Target: Uma2 family endonuclease, from Pseudomonadota

Target sequence: MATSPRPGLITAAQFLEIDFGPDIKAELDNGVIRVVRSMAGGSYRNSRIQMNIGAILWTALKGSKCHVHGSDMAILIDDYSVRYPDLSVFCGKQDKAFDEIKAANDPVMIVEILSPSTALLDQGLKLDEYRAIPSVLAVLLVDPKAECVRVLSRTGPNAWTDEMHGDRKAISISGLSIELSLTDIFAR

Starting binder sequence: MRRRRRRIDLNFPLRSLRDDDDLEEAQELARRKFEDQFDDDDDDDDEVEVVFKDDDGKTLPFVFEDMSIDEIYEAFFRILKVFFR

A model of the two together, with the target as the first chain:
Amino acid sequence: MATSPRPGLITAAQFLEIDFGPDIKAELDNGVIRVVRSMAGGSYRNSRIQMNIGAILWTALKGSKCHVHGSDMAILIDDYSVRYPDLSVFCGKQDKAFDEIKAANDPVMIVEILSPSTALLDQGLKLDEYRAIPSVLAVLLVDPKAECVRVLSRTGPNAWTDEMHGDRKAISISGLSIELSLTDIFAR
Amino acid sequence: MRRRRRRIDLNFPLRSLRDDDDLEEAQELARRKFEDQFDDDDDDDDEVEVVFKDDDGKTLPFVFEDMSIDEIYEAFFRILKVFFR
């Protein structure tokens, strides 16, 4: 096949071939590779919250068909966009044939932990992308500073509820039969 | 506080790249331009965005945010590896 030295827009297939190493994070944004270091350098607080949510989800999903993944699992939005949410949940991928996939297009739950530099994008374009994925039942936007969680839950193909949780009540994700405690999420 | 993005445009001669020596030369030119645009007295926490342009001035589809120049070169060469293999 003839090589092309002049890239136009980058496809997801091309993007997923790039090995950026462990210290550099990148996403594909409508055919443009966005490379950042600061996305990987979260605060001590954000790191704890991510681990808390991961542990909660792992425990709640144990024994089911569903499993939680960290920020290294790529979500294929379309042929020109690839995202790495802080946490994602996939179901039905126990076959060894899935061991080597680099991206998946069927998450059932997505969690983004907001930072000042990403909050607008996470609550705008990326949120629209996640809600457009038919498999997604819930999107959680976690605010470490305000210690609240915005929960968007699918009620129909194009219908969603949008709830803000800032007290100590449990968040129920009815499509997955799980509950998450804000106390546990923000535990120090 | 106001957020500011400072964009630094670097030229990259894609048409003439054939081997590692060409890439090294382009990297050195980009480093010099990058350093010339940075003010040692600048103490702002502004985010920096670096983009590359080809020989025709067209913006290449890569954006580098909040990275040191050494980190940008490492990432850029990893991207180029996919396109020039």
């Amino acid at each position: 096949m003839a090589t092309s030295p002049r890239p136009g827009l980058i496809t997801a297939a091309q993007f997923l071939e790039i090995d950026f190493g462990p210290d550099i994070k990148a996403e594909l944004d409508n055919g443009v590779i966005r490379v950042v270091r600061s996305m990987a350098g979260g605060s001590y607080r954000n790191s704890r919250i991510q681990m808390n949510i991961g542990a909660i989800l792992w425990t709640a999903l144990k024994g089911s068909k569903c499993h939680v993944h960290g920020s290294d699992m790529a979500i294929l939005i379309d042929d020109y966009s690839v995202r790495y949410p802080d946490l994602s949940v996939f179901c039905g991928k126990q076959d060894k044939a899935f061991d080597e996939i680099k991206a998946a297009n069927d998450p059932v739950m997505i969690v983004e932990i907001l930072s000042p530099s990403t909050a607008l994008l996470d609550q705008g374009l990326k949120l629209d992308e996640y809600r457009a994925i038919p498999s997604v039942l819930a999107v959680l936007l976690v605010d470490p500073k305000a210690e609240c969680v915005r929960v968007l839950s699918r009620t129909g193909p194009n219908a969603w509820t949008d709830e803000m949780h800032g007290d100590r009540k449990a968040i129920s994700i009815s499509g997955l039969s799980i509950e998450l405690s804000l106390t546990d999420i923000f535990a120090r | 506080m106001r957020r500011r993005r400072r964009r630094i445009d670097l030229n990259f001669p894609l048409r003439s790249l054939r081997d590692d020596d060409d890439l090294e030369e382009a990297q050195e030119l980009a480093r010099r331009k990058f350093e010339d645009q940075f003010d040692d007295d600048d103490d702002d926490d502004d985010e920096v965005e670096v983009v590359f342009k080809d020989d025709d001035g067209k913006t290449l589809p890569f954006v580098f945010e909040d990275m040191s120049i050494d980190e940008i070169y490492e990432a850029f060469f990893r991207i180029l590896k996919v396109f020039f293999r």

Every structure, contact and binding effect described here is a computational prediction, not a laboratory measurement.

## Variant 1: V63A

Once V63A is in the sequence, predicted affinity will be far lower, so the starting design remains the running best. Position 63 lies in the binder's strand 3, where V63 forms backbone hydrogen bonds with target I33 and V35. The model settles on no reliable placement for A63, so its contacts cannot be read. Alanine's smaller side chain offers less hydrophobic surface, which may contribute to the loss.

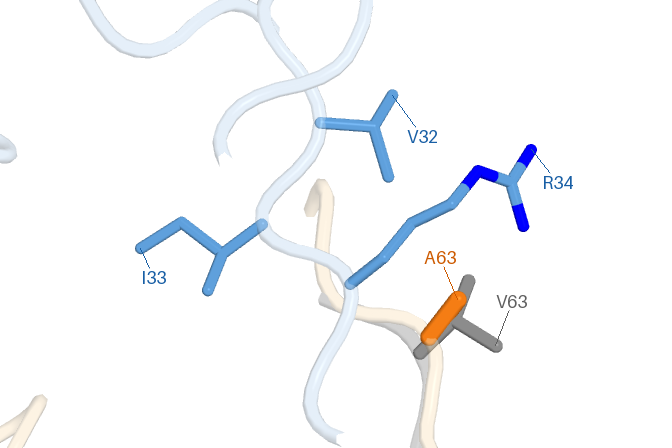
Close-up of V63A with target residues V32, I33 and R34; the old side chain is gray, the new one orange and the target blue. The close-ups each come from a single predicted structure, whose polar contacts are dashed; the description keeps to bonds found in a majority of the models.

## Variant 2: A75S

Entry type: variant. Change: A75S. Verdict: neutral for predicted binding, and the running best is unchanged. A75, in the binder's helix 3, rests against target I24. S75 keeps only marginal contact with target I24 and V35. The substitution is small, and the added hydroxyl is apparently tolerated beside these hydrophobic residues, though it brings no predicted gain.

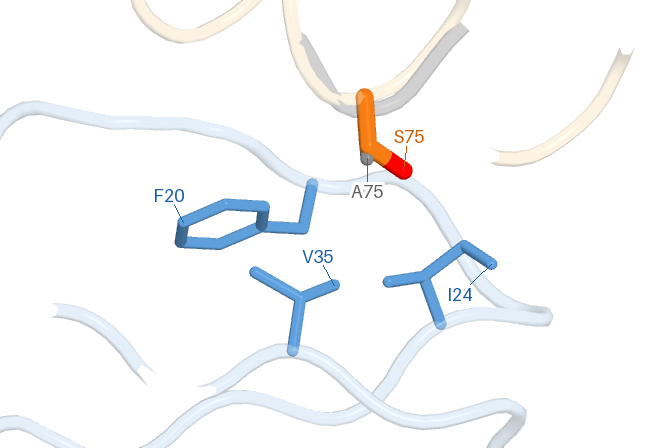
Close-up of A75S with target residues F20, I24 and V35.

## Variant 3: F83H

Model output for F83H: unaltered predicted binding to the target; the substitution is not carried forward. F83, near the end of the binder's helix 3, packs against target P7 and I10. H83 keeps the I10 contact but loses P7. Histidine is also aromatic, though smaller and more polar, and that partial likeness may be why the exchange costs so little.

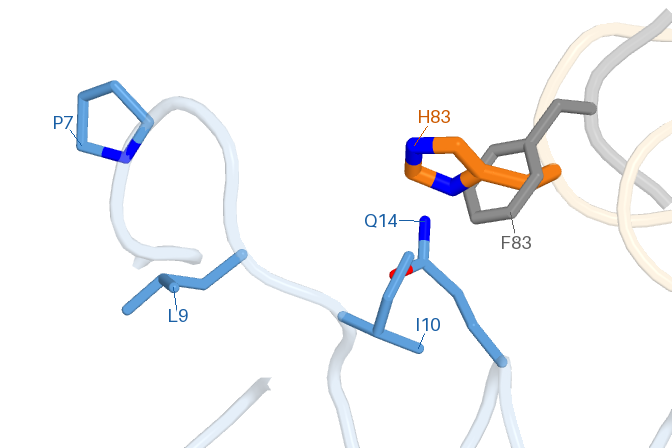
Close-up of F83H with target residues P7, L9, I10 and Q14.

## Variant 4: V82L

With V82L, this binder is predicted to grip the target worse, and V82 stays. In the binder's helix 3, V82 contacts target E17 and I18; L82 retains only I18. Nearby, binder I79 loses its own contact with I18, while the side chain of binder R78 gains a hydrogen bond to the backbone of target F20. Leucine is larger than valine, so the likely problem is crowding, which the gained bond does not offset.

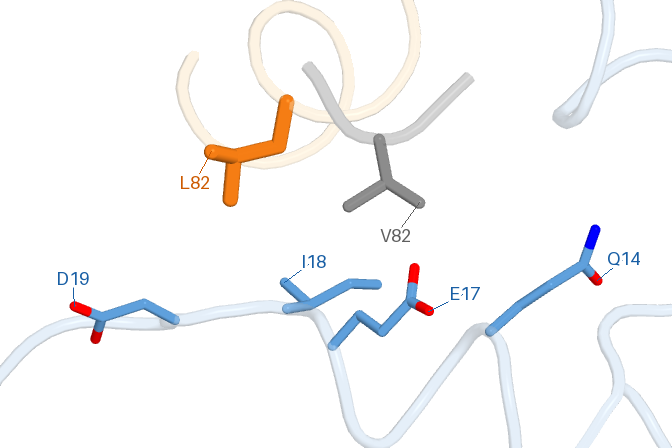
Close-up of V82L with target residues Q14, E17, I18 and D19.

## Variant 5: P61I

Once P61I is in the sequence, predicted affinity will be higher, and the variant becomes the running best. P61, in the binder's strand 3, packs on target I10 and V32 and shares a backbone hydrogen bond with I33. I61 keeps only V32 of these, but the whole pose shifts. Binder E47 gains a salt bridge with target R34, and binder V63 gains packing on V32. Binder R5 now sits near R34, a pairing of like charges, while F62 loses I10 and R78 loses its contacts with D19 and F20. The new salt bridge and packing plausibly outweigh these losses, but the shift prevents assigning the gain to any one contact.

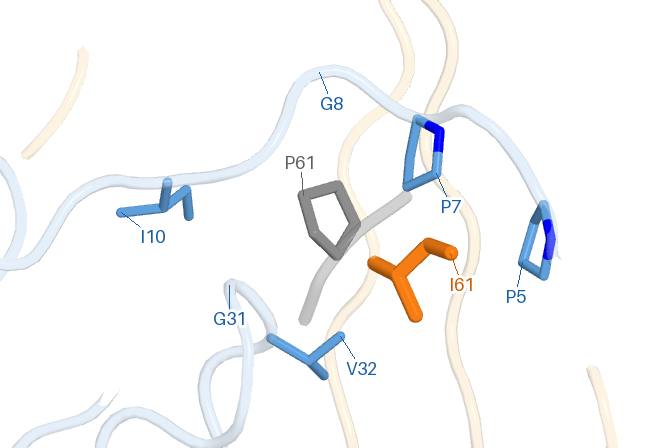
Close-up of P61I with target residues P5, P7, G8, I10, G31 and V32.

## Variant 6: L60S

Entry type: variant. Change: L60S. Verdict: destabilizing for predicted binding; the running best keeps L60. This residue precedes I61 in the binder's strand 3 and packs on target I10. S60 has only faint contact with target G8 and I10. The small, polar serine probably gives up hydrophobic contact that leucine supplies.

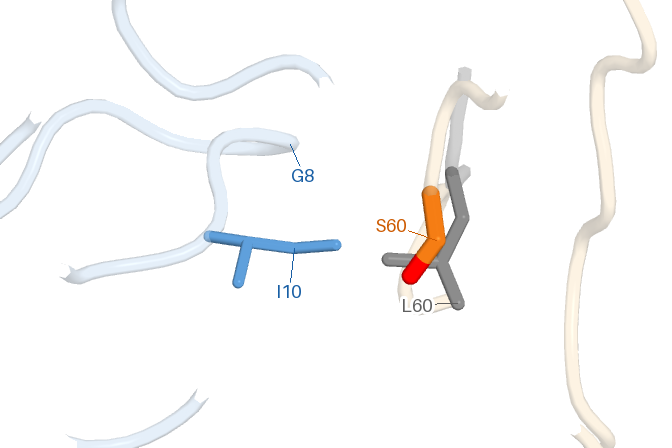
Close-up of L60S with target residues G8 and I10.

## Variant 7: I79Y

Model output for I79Y: severely impaired predicted binding to the target, so I79 is retained. In the running best, I79 of the binder's helix 3 packs on target F20. Y79 only grazes target D19, F20 and I24. Contacts elsewhere also disappear: binder E65 with V36, E71 with R37, and F83 with I10. Tyrosine's bulk probably does not fit here, and the scattered losses suggest a disturbance beyond this one position.

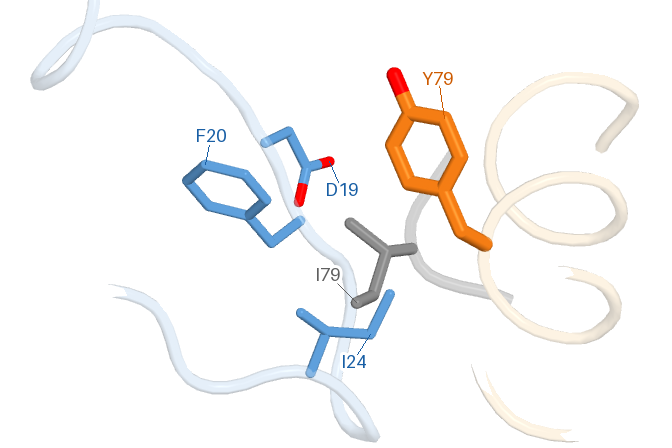
Close-up of I79Y, the old binder laid onto the new pose, with target residues D19, F20 and I24.

## Variant 8: E47K

With E47K, this binder is predicted to grip the target worse, and the substitution is dropped. E47, in the binder's strand 2, forms a salt bridge with target R34. K47 places a second positive charge near that arginine. Replacing attraction with repulsion is the likely reason for the decline.

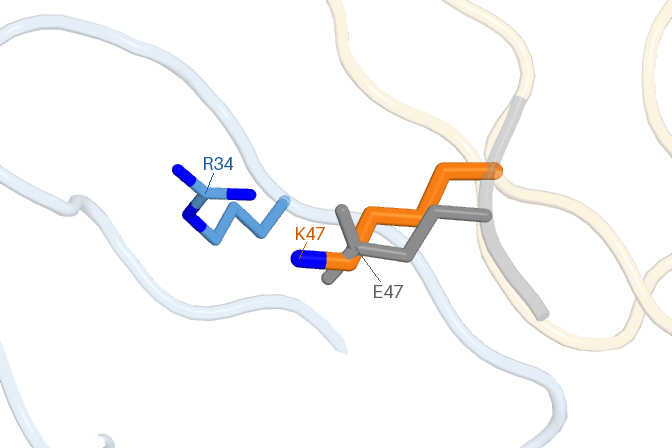
Close-up of E47K with target residue R34.

## Variant 9: R78M

Once R78M is in the sequence, predicted affinity will be essentially unchanged, and the running best stands. R78, in the binder's helix 3, forms a salt bridge with target D23 and packs on I24. M78 loses the salt bridge and barely reaches I24. The contacts alone would suggest a cost; why none is predicted is not clear from them.

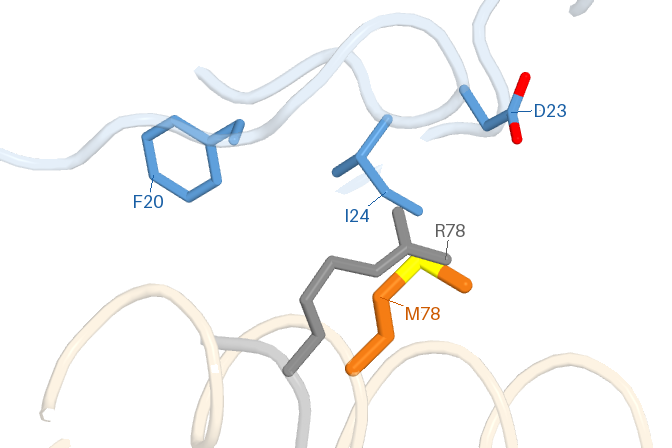
Close-up of R78M with target residues F20, D23 and I24.

## Variant 10: F62K

Entry type: variant. Change: F62K. Verdict: strongly destabilizing for predicted binding, and F62 remains. In the binder's strand 3, F62 packs on target I33. No dependable pose emerges for K62, so its contacts cannot be compared. A charged lysine is a poor substitute for a hydrophobic side chain facing isoleucine, which may explain the large loss.

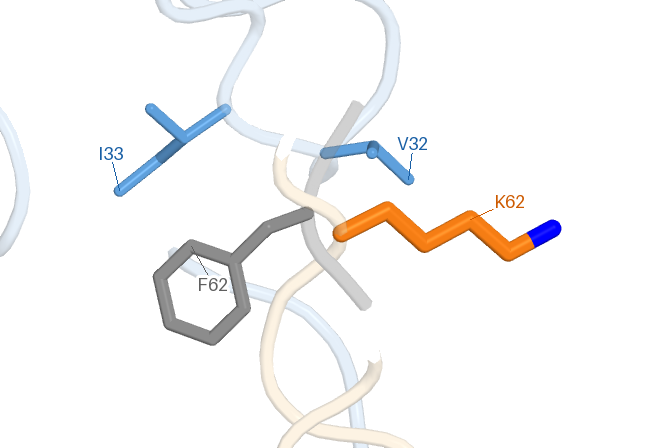
Close-up of F62K with target residues V32 and I33.

## Variant 11: M67R

Model output for M67R: severely impaired predicted binding to the target; M67 is kept. This binder loop residue packs on target V35 and V36. R67 instead packs on target R37, and its side chain hydrogen-bonds to the backbone of V36. Meanwhile, binder E71 loses its salt bridge and packing with R37, and E65 loses V36. The added positive charge close to R37 probably disfavors this arrangement, and the new hydrogen bond does not compensate.

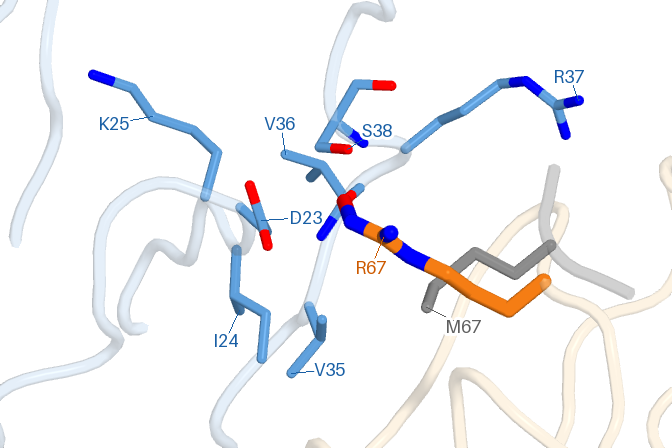
Close-up of M67R with target residues D23, I24, K25, V35, V36, R37 and S38.

## Variant 12: F62I

With F62I, this binder is predicted to grip the target better, and the substitution joins P61I in the running best. I62 keeps the packing on target I33 that F62 has. Next to it, binder I61 gains packing on target G8 and a backbone hydrogen bond with it, while binder M67 loses V36. Isoleucine stays hydrophobic but is less bulky than phenylalanine, which may let the neighboring residue settle closer to the target.

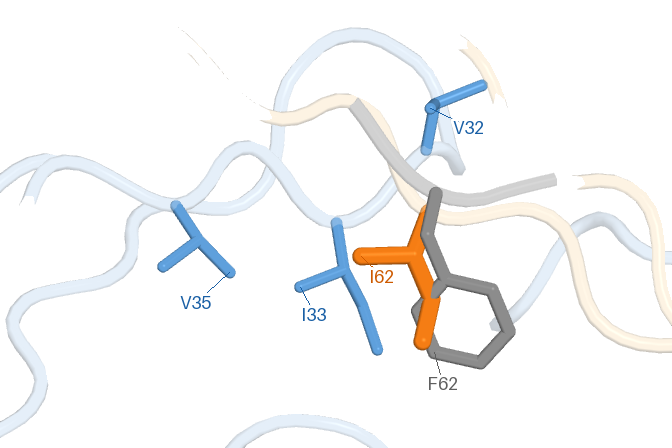
Close-up of F62I with target residues V32, I33 and V35.

## Variant 13: L60E

Once L60E is in the sequence, predicted affinity will be far lower, and the running best keeps L60. Here L60 only lightly touches target G8, I10 and I33; E60 retains just a trace of G8. Binder T59 also loses P7 and G8, and I61 loses its backbone hydrogen bond with G8. A negative charge is probably unwelcome in this largely hydrophobic setting.

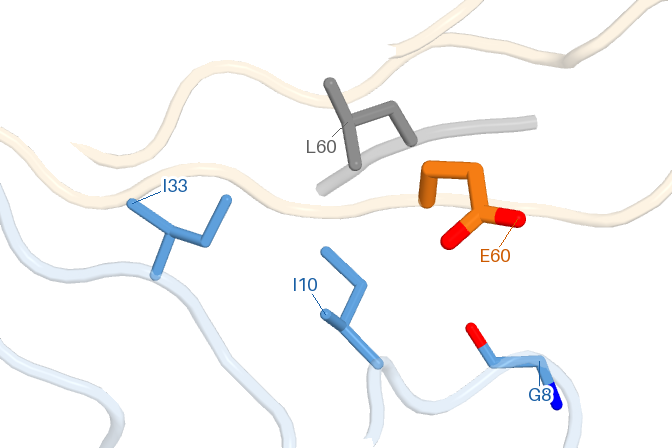
Close-up of L60E with target residues G8, I10 and I33.

## Variant 14: E25R

Entry type: variant. Change: E25R. Verdict: destabilizing for predicted binding, so E25 stays. Position 25, in the binder's helix 2, has no steady target contact before or after the substitution. Elsewhere, binder F83 gains packing on target Q14 and T59 loses G8. These small changes do not clearly explain the result.

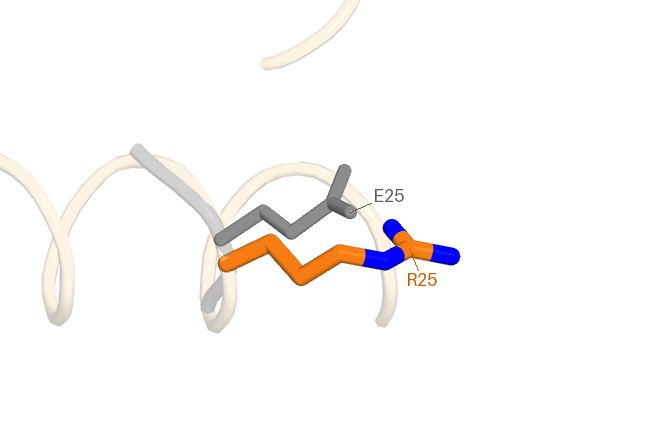
Close-up of E25R, the old binder laid onto the new pose, with no target residue close enough to be drawn.

## Variant 15: V63I

Model output for V63I: unaltered predicted binding to the target, and V63 is retained. In the running best, V63 packs on target V32 and R34 and forms backbone hydrogen bonds with I33 and V35. I63 preserves all of these contacts. The extra carbon is evidently tolerated in the model but adds no contact.

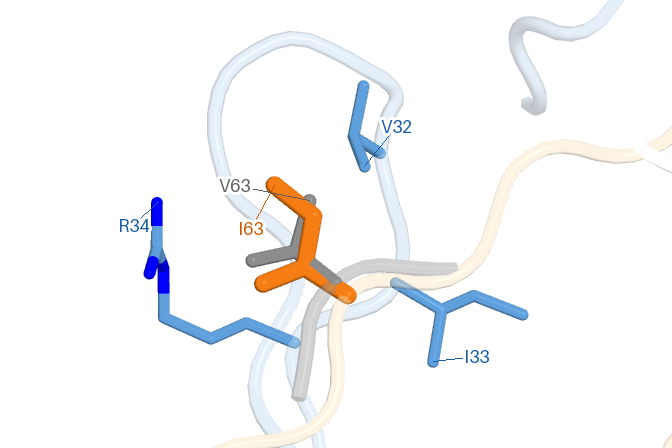
Close-up of V63I with target residues V32, I33 and R34.

## Variant 16: V63A

With V63A, now tested alongside P61I and F62I, this binder is predicted to grip the target worse, and V63 stays. A63 keeps the backbone hydrogen bonds with target I33 and V35 and the packing on R34, but loses V32. With the backbone pairing intact, the reduced hydrophobic side chain is the likely cause.

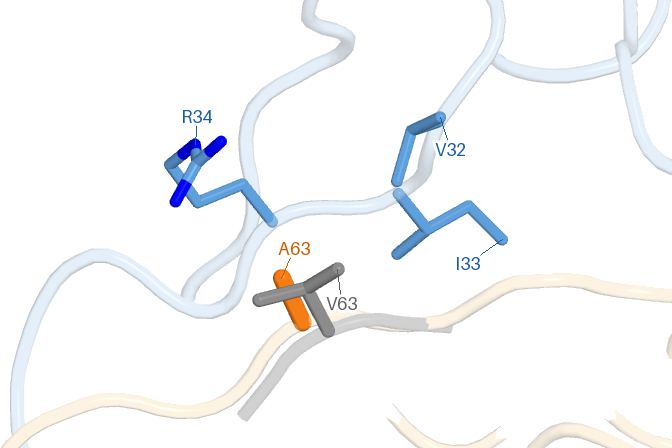
Close-up of V63A in the later running best, with target residues V32, I33 and R34.

## Variant 17: D36E

Once D36E is in the sequence, predicted affinity will be about the same, and the substitution is not adopted. Position 36, in the binder's helix 2, has no steady target contact in either form, and the negative charge is preserved. Elsewhere, binder D66 gains a hydrogen bond to target S117, while E71 loses its salt bridge with R37.

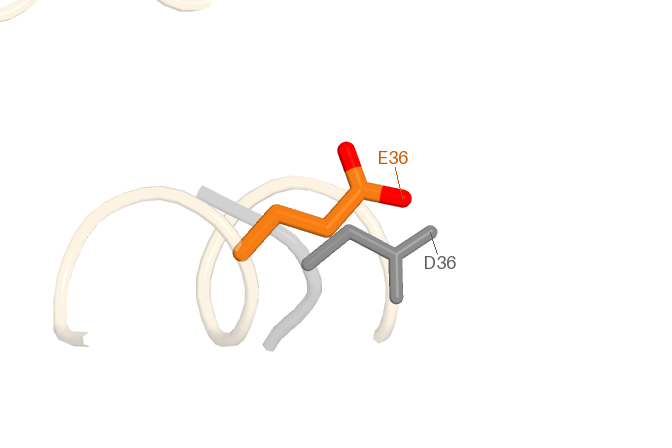
Close-up of D36E, with no target residue close enough to be drawn.

## Variant 18: R5Q

Entry type: variant. Change: R5Q. Verdict: neutral for predicted binding, leaving the running best as it is. R5, in the binder's strand 1, lies near target R34, like charge beside like. Q5 removes that clash but makes no steady contact of its own, while the side chain of binder R3 gains a hydrogen bond to the backbone of S117. Relieving the repulsion apparently brings little net benefit.

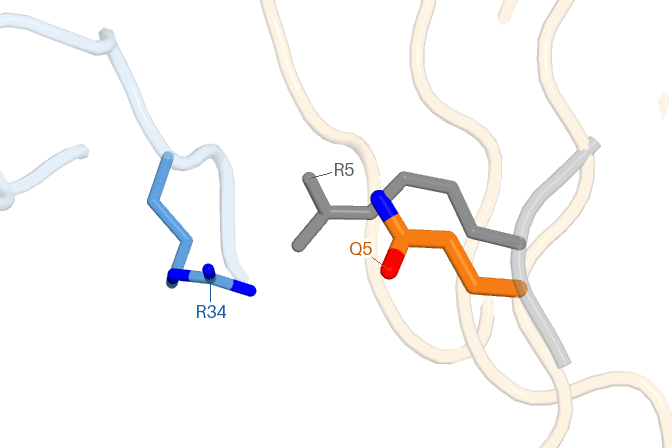
Close-up of R5Q with target residue R34.

## Final design and lessons

The overall best is the starting design with P61I and F62I, and its predicted binding is far better than that of the start.

Final binder sequence: MRRRRRRIDLNFPLRSLRDDDDLEEAQELARRKFEDQFDDDDDDDDEVEVVFKDDDGKTLIIVFEDMSIDEIYEAFFRILKVFFR

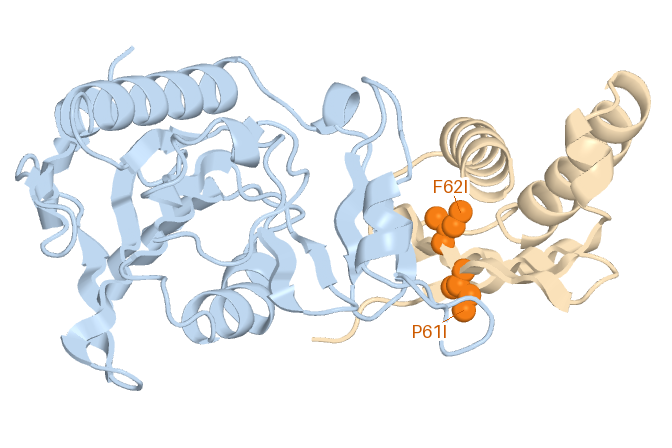
The whole final complex, with the target pale blue, the binder pale orange and the side chains that differ from the start shown as orange spheres.

The predictions favor a binder whose strand 3 lies along target residues V32 to V36, with hydrophobic side chains at the center. Position 61 favors isoleucine over proline, although the accompanying pose shift obscures the reason. Position 62 favors isoleucine over phenylalanine, and lysine fares very badly. Position 63 accepts valine or isoleucine, but alanine is too small. Position 60 favors leucine over serine and especially over glutamate.

Around this center, the predictions favor methionine over arginine at loop position 67, near target V35 and R37. In helix 3, they favor isoleucine over tyrosine at 79 and valine over leucine at 82, so added bulk is best avoided there. Positions 75, 78 and 83 tolerate the single substitutions tried.

Charge matters most clearly at position 47, where glutamate suits target R34 and lysine does not. Removing the positive charge at position 5 changes little. Position 25 is a caution: a residue without steady target contact can still affect predicted binding, for reasons the contacts leave open.